# Side-chain replacements in a minibinder against a DUF2383 protein

The target is a DUF2383 domain-containing protein from Eubacteriales.

Target sequence: MTEQDTIKLLCECDAGTQMGVASLDEVLDYVSNKEFKQYLLDCKEDHQKVKEEIRSLLAEHHHEGKAPGPMAKSMSWLKTNVKLVLNESDETIADLMTDGCNMGIKSLNKYLNQYKAADEKSRAMAIRLIGLEEGLVKDIRVFL

Starting minibinder: VRRRRSRAARRRRLKRQLRVAFALFDDVADAYDADDGDDGDDDDDLAKLFPDLFNYIYRLVKLVKRV

Here is the predicted structure of the unmutated complex.
Amino acid sequence: MTEQDTIKLLCECDAGTQMGVASLDEVLDYVSNKEFKQYLLDCKEDHQKVKEEIRSLLAEHHHEGKAPGPMAKSMSWLKTNVKLVLNESDETIADLMTDGCNMGIKSLNKYLNQYKAADEKSRAMAIRLIGLEEGLVKDIRVFL
Amino acid sequence: VRRRRSRAARRRRLKRQLRVAFALFDDVADAYDADDGDDGDDDDDLAKLFPDLFNYIYRLVKLVKRV
Repeated sequence: MTEQDTIKLLCECDAGTQMGVASLDEVLDYVSNKEFKQYLLDCKEDHQKVKEEIRSLLAEHHHEGKAPGPMAKSMSWLKTNVKLVLNESDETIADLMTDGCNMGIKSLNKYLNQYKAADEKSRAMAIRLIGLEEGLVKDIRVFL
Repeated sequence: VRRRRSRAARRRRLKRQLRVAFALFDDVADAYDADDGDDGDDDDDLAKLFPDLFNYIYRLVKLVKRV
């Protein structure tokens, strides 16, 4: 029960972290403002560190992790690329990233409530991801 | 020079097509409701239209990027 919730929470964190890195990779080349780009690069680096820690914890439980769903990836890609093609601007990128971060924060809190028996390490990873997403939203708010 | 003007016109046309298609895409989740209409919405229900609309939009994005 505790191990089941721990694995489930880590898998959802793994999928969310991969989705976050992919979303950042889709927009980084389009960012004009250098400070904005640096915020996104720093956030990507932090997500990659969290990804490695999540994978290490999953390996302790003999699990390989979870990829993001194909439909979620396709919808995210489509929205991002359409919006950028129609209006390539830092405002568009900030809008897209803010929406993605808020969606991620909501999902991670739902998983924390759902997997109540997850151990402290896995819960700390989810809380750390929420903190990264909240921090990015605050940092990029000026570019909206 | 003449090619630059033709490319700009083509890009504007493709962007207009993309705006229309993406607006329809945003509406895809709407349940079909009351009236059957005739010409309006009949190839398939919205669930069957979704993959074709996705692919059409994907191709438009690729074309705009090329032009």

All structures and outcomes here come from computational prediction, and none is measured.

## 1. L18F and F54Q

The binder's Leu18, in helix 1, rests against target Val82 and Leu86, while Phe54, in helix 2, lies on target Ser74 and Leu78. The variant is predicted to bind far less strongly than its parent, the starting design. No reliable complex emerges. Crowding at position 18 or lost hydrophobic cover at 54 could be responsible.

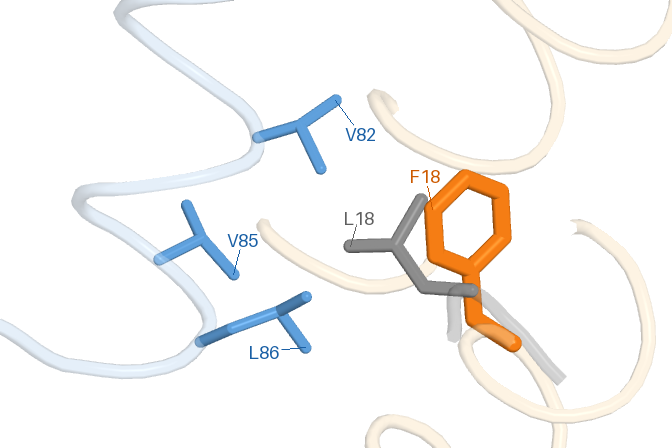
L18F overlaid on the parent's pose, with the old side chain gray, the new one orange and target Val82, Val85 and Leu86 blue. Throughout, dashed lines are the polar contacts of just the one model drawn; some don't hold up in repeat predictions, and the text doesn't count them.

## 2. K62V and K65V

In helix 2, Lys62 has no lasting contact, whereas Lys65 hydrogen-bonds to target Asn81 and lies against Val85. In silico, affinity declines sharply relative to the parent. The binding position is uncertain, but a valine side chain cannot make that hydrogen bond, and it also suits helices poorly.

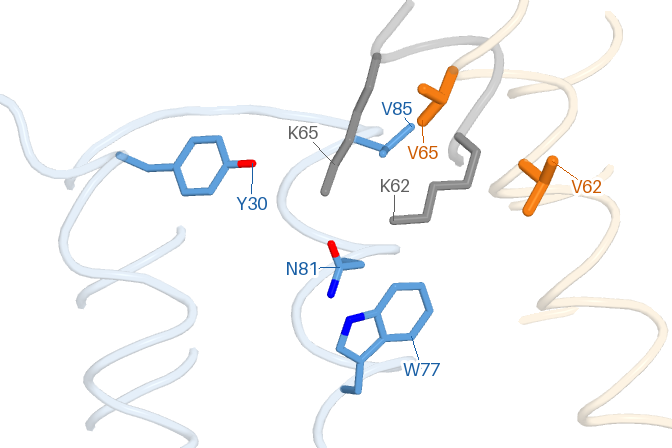
K65V and K62V with target Tyr30, Trp77, Asn81 and Val85.

## 3. V64M and K65L

Val64 and Lys65 both touch target Val85, and the lysine also bonds to Asn81. Predicted engagement of the target wanes, and no dependable pose results. Leucine favors helices yet also lacks a polar tip, suggesting that the hydrogen bond matters, although Met64 may contribute.

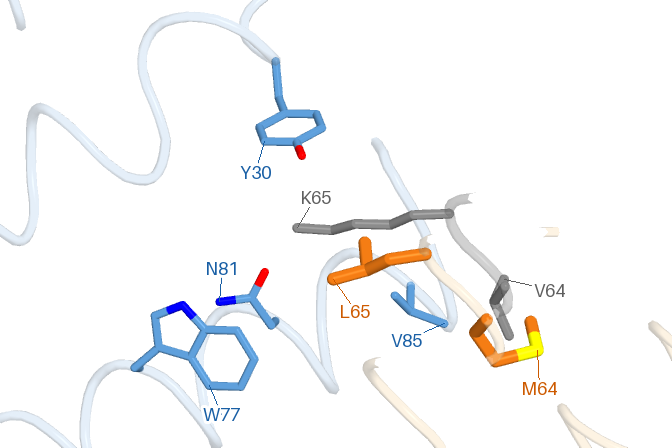
K65L and V64M with target Tyr30, Trp77, Asn81 and Val85.

## 4. D42K and K65R

Asp42 is a loop residue without steady target contact, and Lys65 meets target Asn81 and Val85. The variant is predicted to perform better and becomes the parent. Arg65 keeps both interactions, while Lys42 stays off the interface. Arginine's longer reach may help, as may the loop's altered charge.

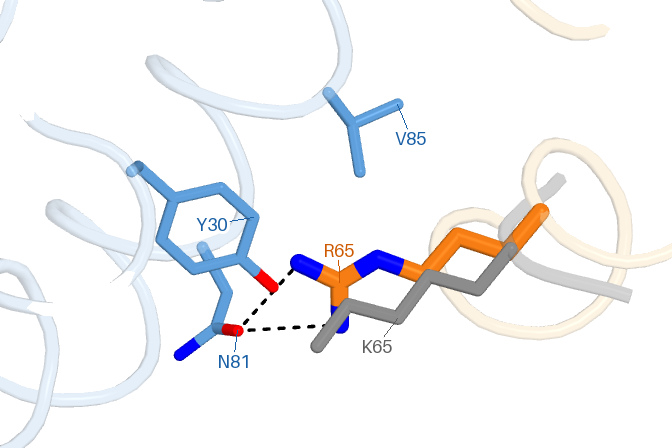
K65R with target Tyr30, Asn81 and Val85.

## 5. K15L and F22A

In helix 1, Lys15 touches target Leu86, and Phe22 covers target Lys79 and Val82. Relative to the parent, the replacements seem to disfavor the modelled complex. Leu15 only grazes Val85 and Leu86, and Ala22 hardly reaches Val82. The binder's Val61 also loses Val82. New contacts from binder Leu18, Phe50 and Phe54 apparently cannot make up for this thinner cover.

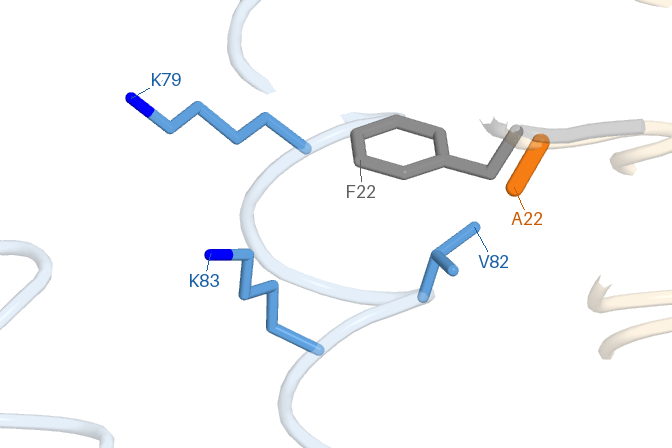
F22A with target Lys79, Val82 and Lys83.

## 6. F22L and F54V

Phe22 lies over target Lys79 and Val82, and Phe54 over Ser74 and Leu78. With these replacements, the complex is expected to form far less readily. It has no well-defined arrangement. Both new residues are hydrophobic but smaller, so size or ring shape probably counts at one or both sites.

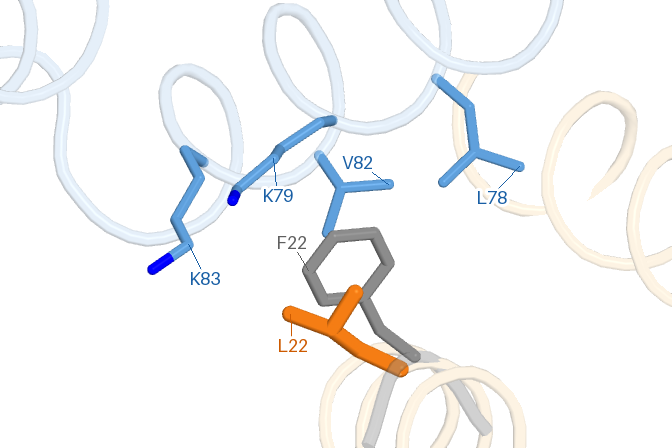
F22L with target Leu78, Lys79, Val82 and Lys83.

## 7. F25Q and Y58L

Phe25, in helix 1, contacts target Leu78, and Tyr58, in helix 2, contacts target Trp77. The variant is expected to bind much less strongly, and the prediction settles on no pose. Polar glutamine may be a poor partner for Leu78, and leucine gives up the ring beside Trp77.

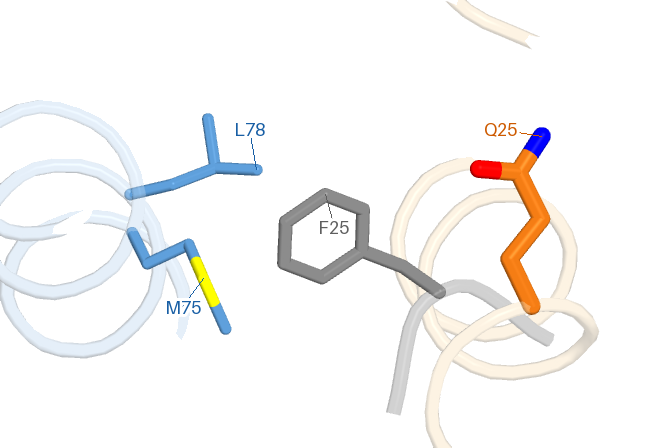
F25Q overlaid on the parent's pose, with target Met75 and Leu78.

## 8. R19E and F54L

Arg19 leans on target Leu86, and Phe54 on Ser74 and Leu78. Computed affinity falls below the parent's. Glu19 still touches Leu86. Leu54 keeps Leu78 but trades Ser74 for Met71, while binder Phe50 loses target Met75. Leucine may fill this site less well, although the charge reversal at 19 could also cost something.

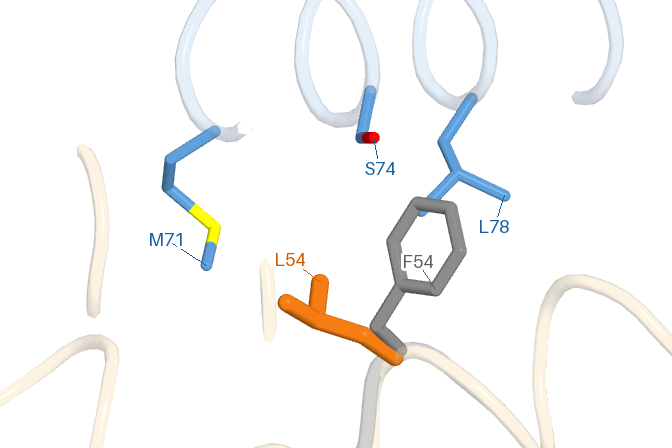
F54L with target Met71, Ser74 and Leu78.

## 9. F22L, F25L and Y58H

The binder's three rings meet target Lys79 and Val82 (Phe22), Leu78 (Phe25) and Trp77 (Tyr58). Modelled engagement weakens. Leu22 shifts to Val82 and Lys83, Leu25 touches Met75 and Leu78, and His58 retains Trp77. Binder Leu18 loses Leu86, while binder Asp26 gains a salt bridge to Lys79, and Ala29 and Phe50 add contacts. Those gains evidently fail to offset the smaller side chains.

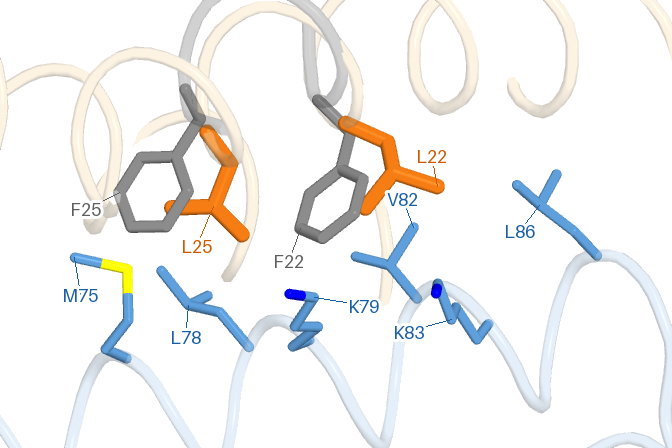
F22L and F25L with target Met75, Leu78, Lys79, Val82, Lys83 and Leu86.

## 10. F50W, F54H and R65E

Along helix 2, Phe50 touches target Met71 and Met75, Phe54 touches Ser74 and Leu78, and Arg65 meets Asn81 and Val85. The variant is predicted to perform worse than the parent. Trp50 and His54 keep their partners and both hydrogen-bond to Ser74, but Glu65 retains only Val85. Bonding to Ser74 may be a poor exchange for the Asn81 bond and a nonpolar ring on Leu78.

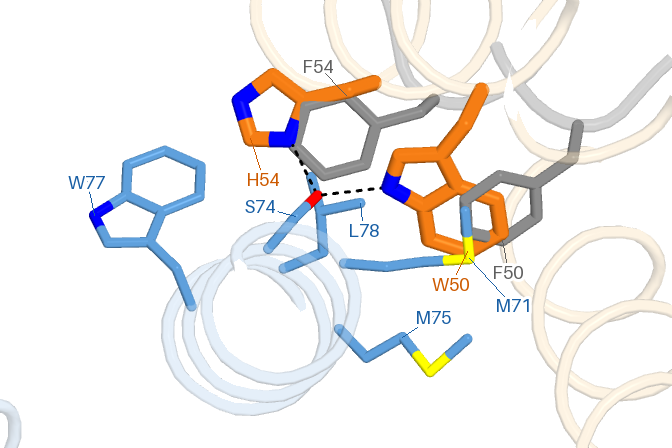
F50W and F54H with target Met71, Ser74, Met75, Trp77 and Leu78.

## 11. D45R, F50I and V61I

In helix 2, Asp45 has no steady partner, Phe50 covers target Met71 and Met75, and Val61 touches Val82. The replacements seem to favor the modelled complex and are carried forward. Arg45 makes no lasting contact and Ile50 merely brushes Met75, but Ile61 reaches Trp77, Asn81 and Val82, and binder Leu18 gains Val85. Isoleucine's extra carbon at 61 plausibly fills space, though its effect is not isolated.

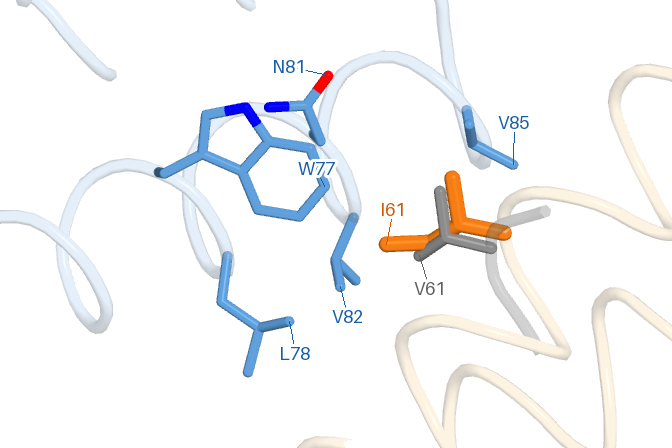
V61I with target Trp77, Leu78, Asn81, Val82 and Val85.

## 12. K15F and F22P

Lys15 contacts target Leu86, and Phe22 now spans Leu78, Lys79 and Val82. The complex is expected to form much less readily, and its geometry is unresolved. Proline removes the ring and, lacking a backbone NH, probably distorts helix 1. The part played by Phe15 is unknown.

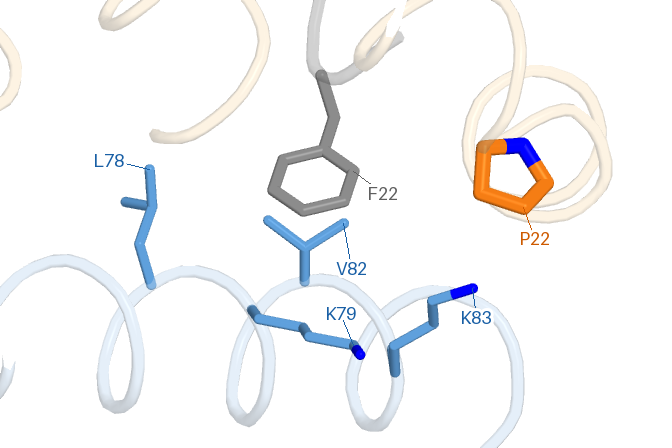
F22P overlaid on the parent's pose, with target Leu78, Lys79, Val82 and Lys83.

## 13. F22W and L63A

Phe22 sits on target Leu78, Lys79 and Val82, while Leu63, in helix 2, has no steady contact. This variant is predicted to bind more strongly and becomes the parent. Trp22 keeps the same partners, and Ala63 stays clear. The broader indole likely covers these side chains better, consistent with the decline of every earlier variant that shrinks position 22, although Ala63 could help indirectly.

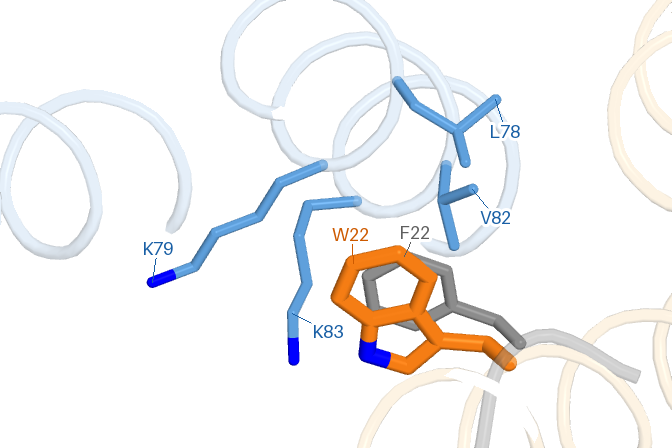
F22W with target Leu78, Lys79, Val82 and Lys83.

## 14. L18V, F25Y and I61V

Leu18 touches target Val82, Val85 and Leu86, Phe25 touches Met75 and Leu78, and Ile61 touches Asn81 and Val82. In silico, affinity drops relative to the parent. Val18 loses Val85, Tyr25 loses Leu78, and Val61 exchanges Asn81 for Val85. Shorter side chains may loosen the fit around Val82, and the tyrosine may add to the loss.

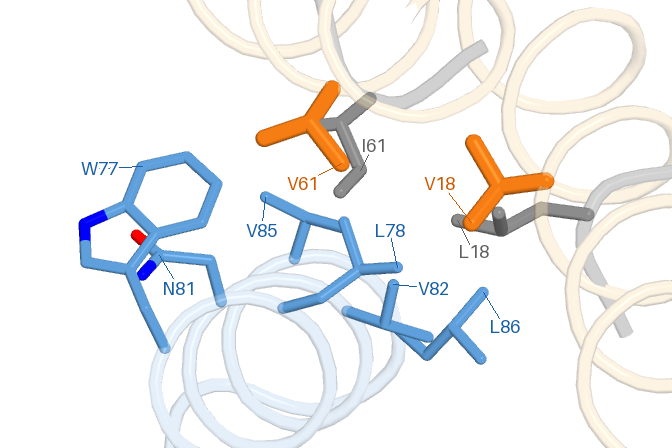
I61V and L18V with target Trp77, Leu78, Asn81, Val82, Val85 and Leu86.

## 15. F25Y and A47F

Phe25 bridges target Met75 and Leu78, and Ala47, in helix 2, has no steady partner. Predicted engagement wanes. Tyr25 holds only Leu78, and Phe47 finds no lasting contact. The added hydroxyl may keep the ring from settling between these nonpolar residues.

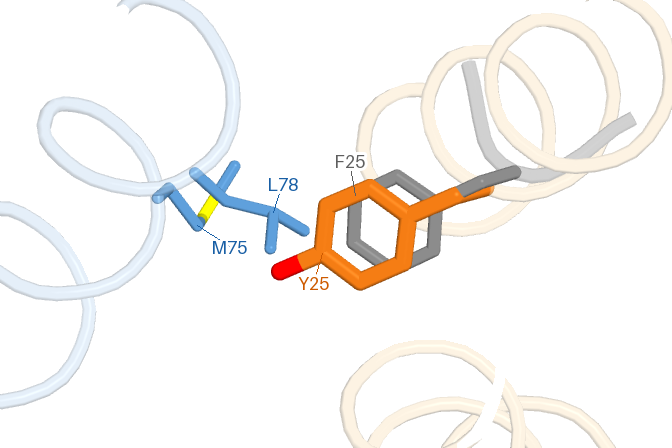
F25Y with target Met75 and Leu78.

## 16. K15E and F25Y

Lys15 lies against target Leu86, and Phe25 against Met75 and Leu78. The variant is predicted to perform worse than the parent. Glu15 keeps Leu86, binder Arg11 gains a hydrogen bond to the Val85 backbone, and binder Phe54 reaches Trp77. Tyr25, however, again loses Met75. Although never tested alone, it is the common suspect in three weaker predictions.

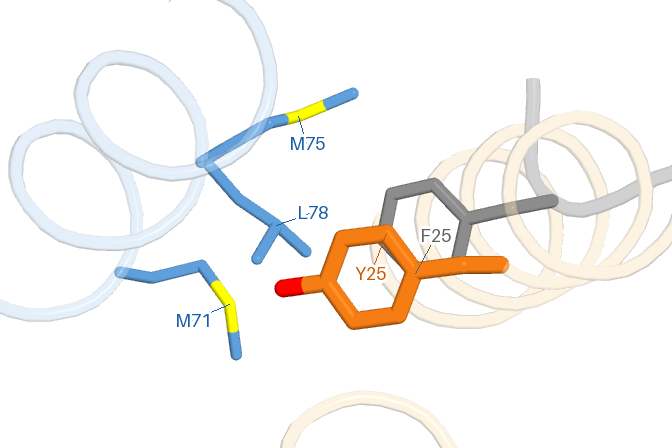
F25Y with target Met71, Met75 and Leu78.

## 17. D33F, I57N and V64I

Asp33, in helix 1, makes no steady contact, while in helix 2 Ile57 touches target Leu78 and Val64 touches Val85. Together the replacements seem to favor the modelled complex, giving a new parent. Phe33 reaches target Met75, and Asn57 and Ile64 keep the old partners. Added hydrophobic cover at 33 or 64 is a plausible cause. The contacts offer no reason why polar Asn57 would help.

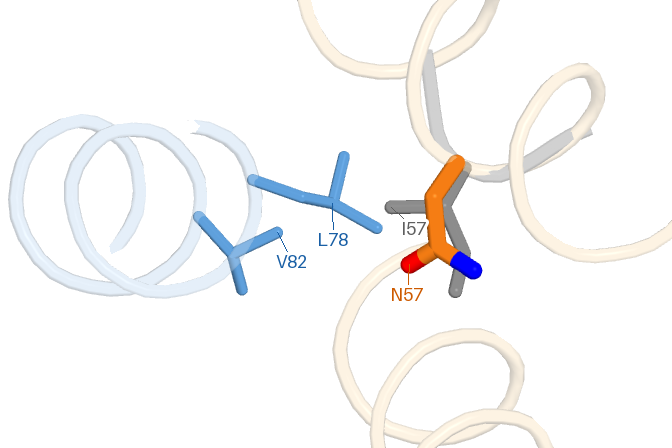
I57N with target Leu78 and Val82.

## 18. L18M, W22D and F33V

Along helix 1, Leu18 meets target Val82, Val85 and Leu86, Trp22 meets Leu78, Lys79 and Val82, and Phe33 meets Met75. The complex is expected to form far less readily, with no trustworthy pose. Aspartate puts a small charged group on a largely nonpolar patch, a likely penalty despite nearby Lys79. The other replacements may compound it.

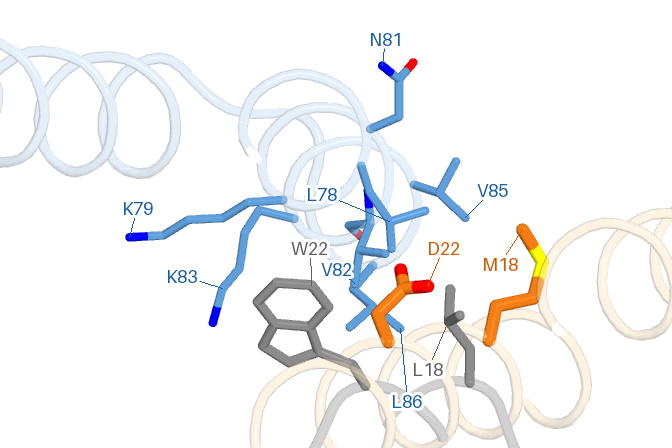
L18M and W22D overlaid on the parent's pose, with target Leu78, Lys79, Asn81, Val82, Lys83, Val85 and Leu86.

## 19. I50Y and R65S

Ile50 by now has no steady contact, while Arg65 bonds to target Asn81 and lies on Val85. The variant is predicted to bind far less strongly, and cannot be placed with confidence. Serine is likely too short to do arginine's job, though the bulk of Tyr50 may also interfere.

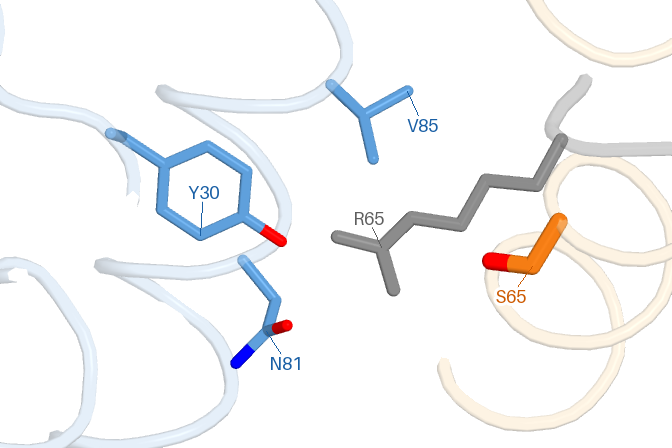
R65S with target Tyr30, Asn81 and Val85.

## What the target wants

The best design is variant 17, which carries D33F, I57N and V64I on top of D42K, K65R, D45R, F50I, V61I, F22W and L63A. It has a confidently modelled interface and is predicted to bind far better than the start.

Final sequence: VRRRRSRAARRRRLKRQLRVAWALFDDVADAYFADDGDDGDKDDRLAKLIPDLFNYNYRLIKAIRRV

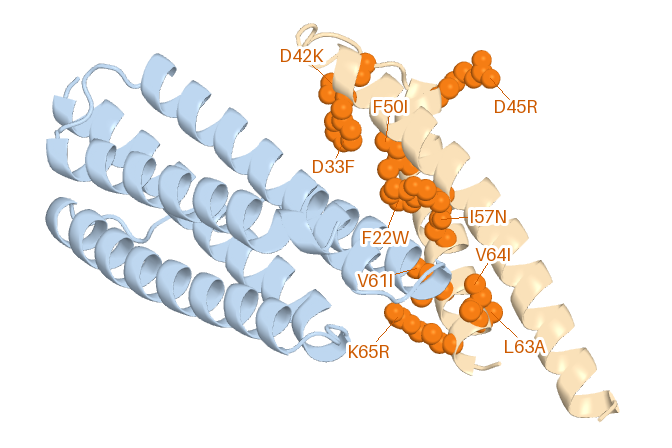
The whole final complex, with the target pale blue, the binder pale orange and the side chains that differ from the start as orange spheres.

The predictions favor broad hydrophobic cover of the target's helical surface from Ser74 to Leu86. Since replacements always come in groups, each positional preference is an inference. On binder helix 1, the predictions favor Trp22 over target Leu78, Lys79 and Val82, Phe25 across Met75 and Leu78, Phe33 on Met75, and Leu18 against Val82, Val85 and Leu86. The long side chains of Lys15 and Arg19 flank Leu86.

On binder helix 2, they favor Phe54 on target Ser74 and Leu78, Tyr58 beside Trp77, Ile61 on Asn81 and Val82, and Ile64 on Val85. Position 65 appears to need a long, basic hydrogen-bond donor that reaches Asn81 while lying on Val85. Asparagine is tolerated at 57, and a ring at 50 seems dispensable.

The predictions argue against shrinking the rings at 22, 25, 54 and 58, putting proline or aspartate at 22, adding a hydroxyl at 25, and placing nonpolar, short or acidic residues at 65. New hydrogen bonds or salt bridges elsewhere do not rescue the modelled variants that give up these features.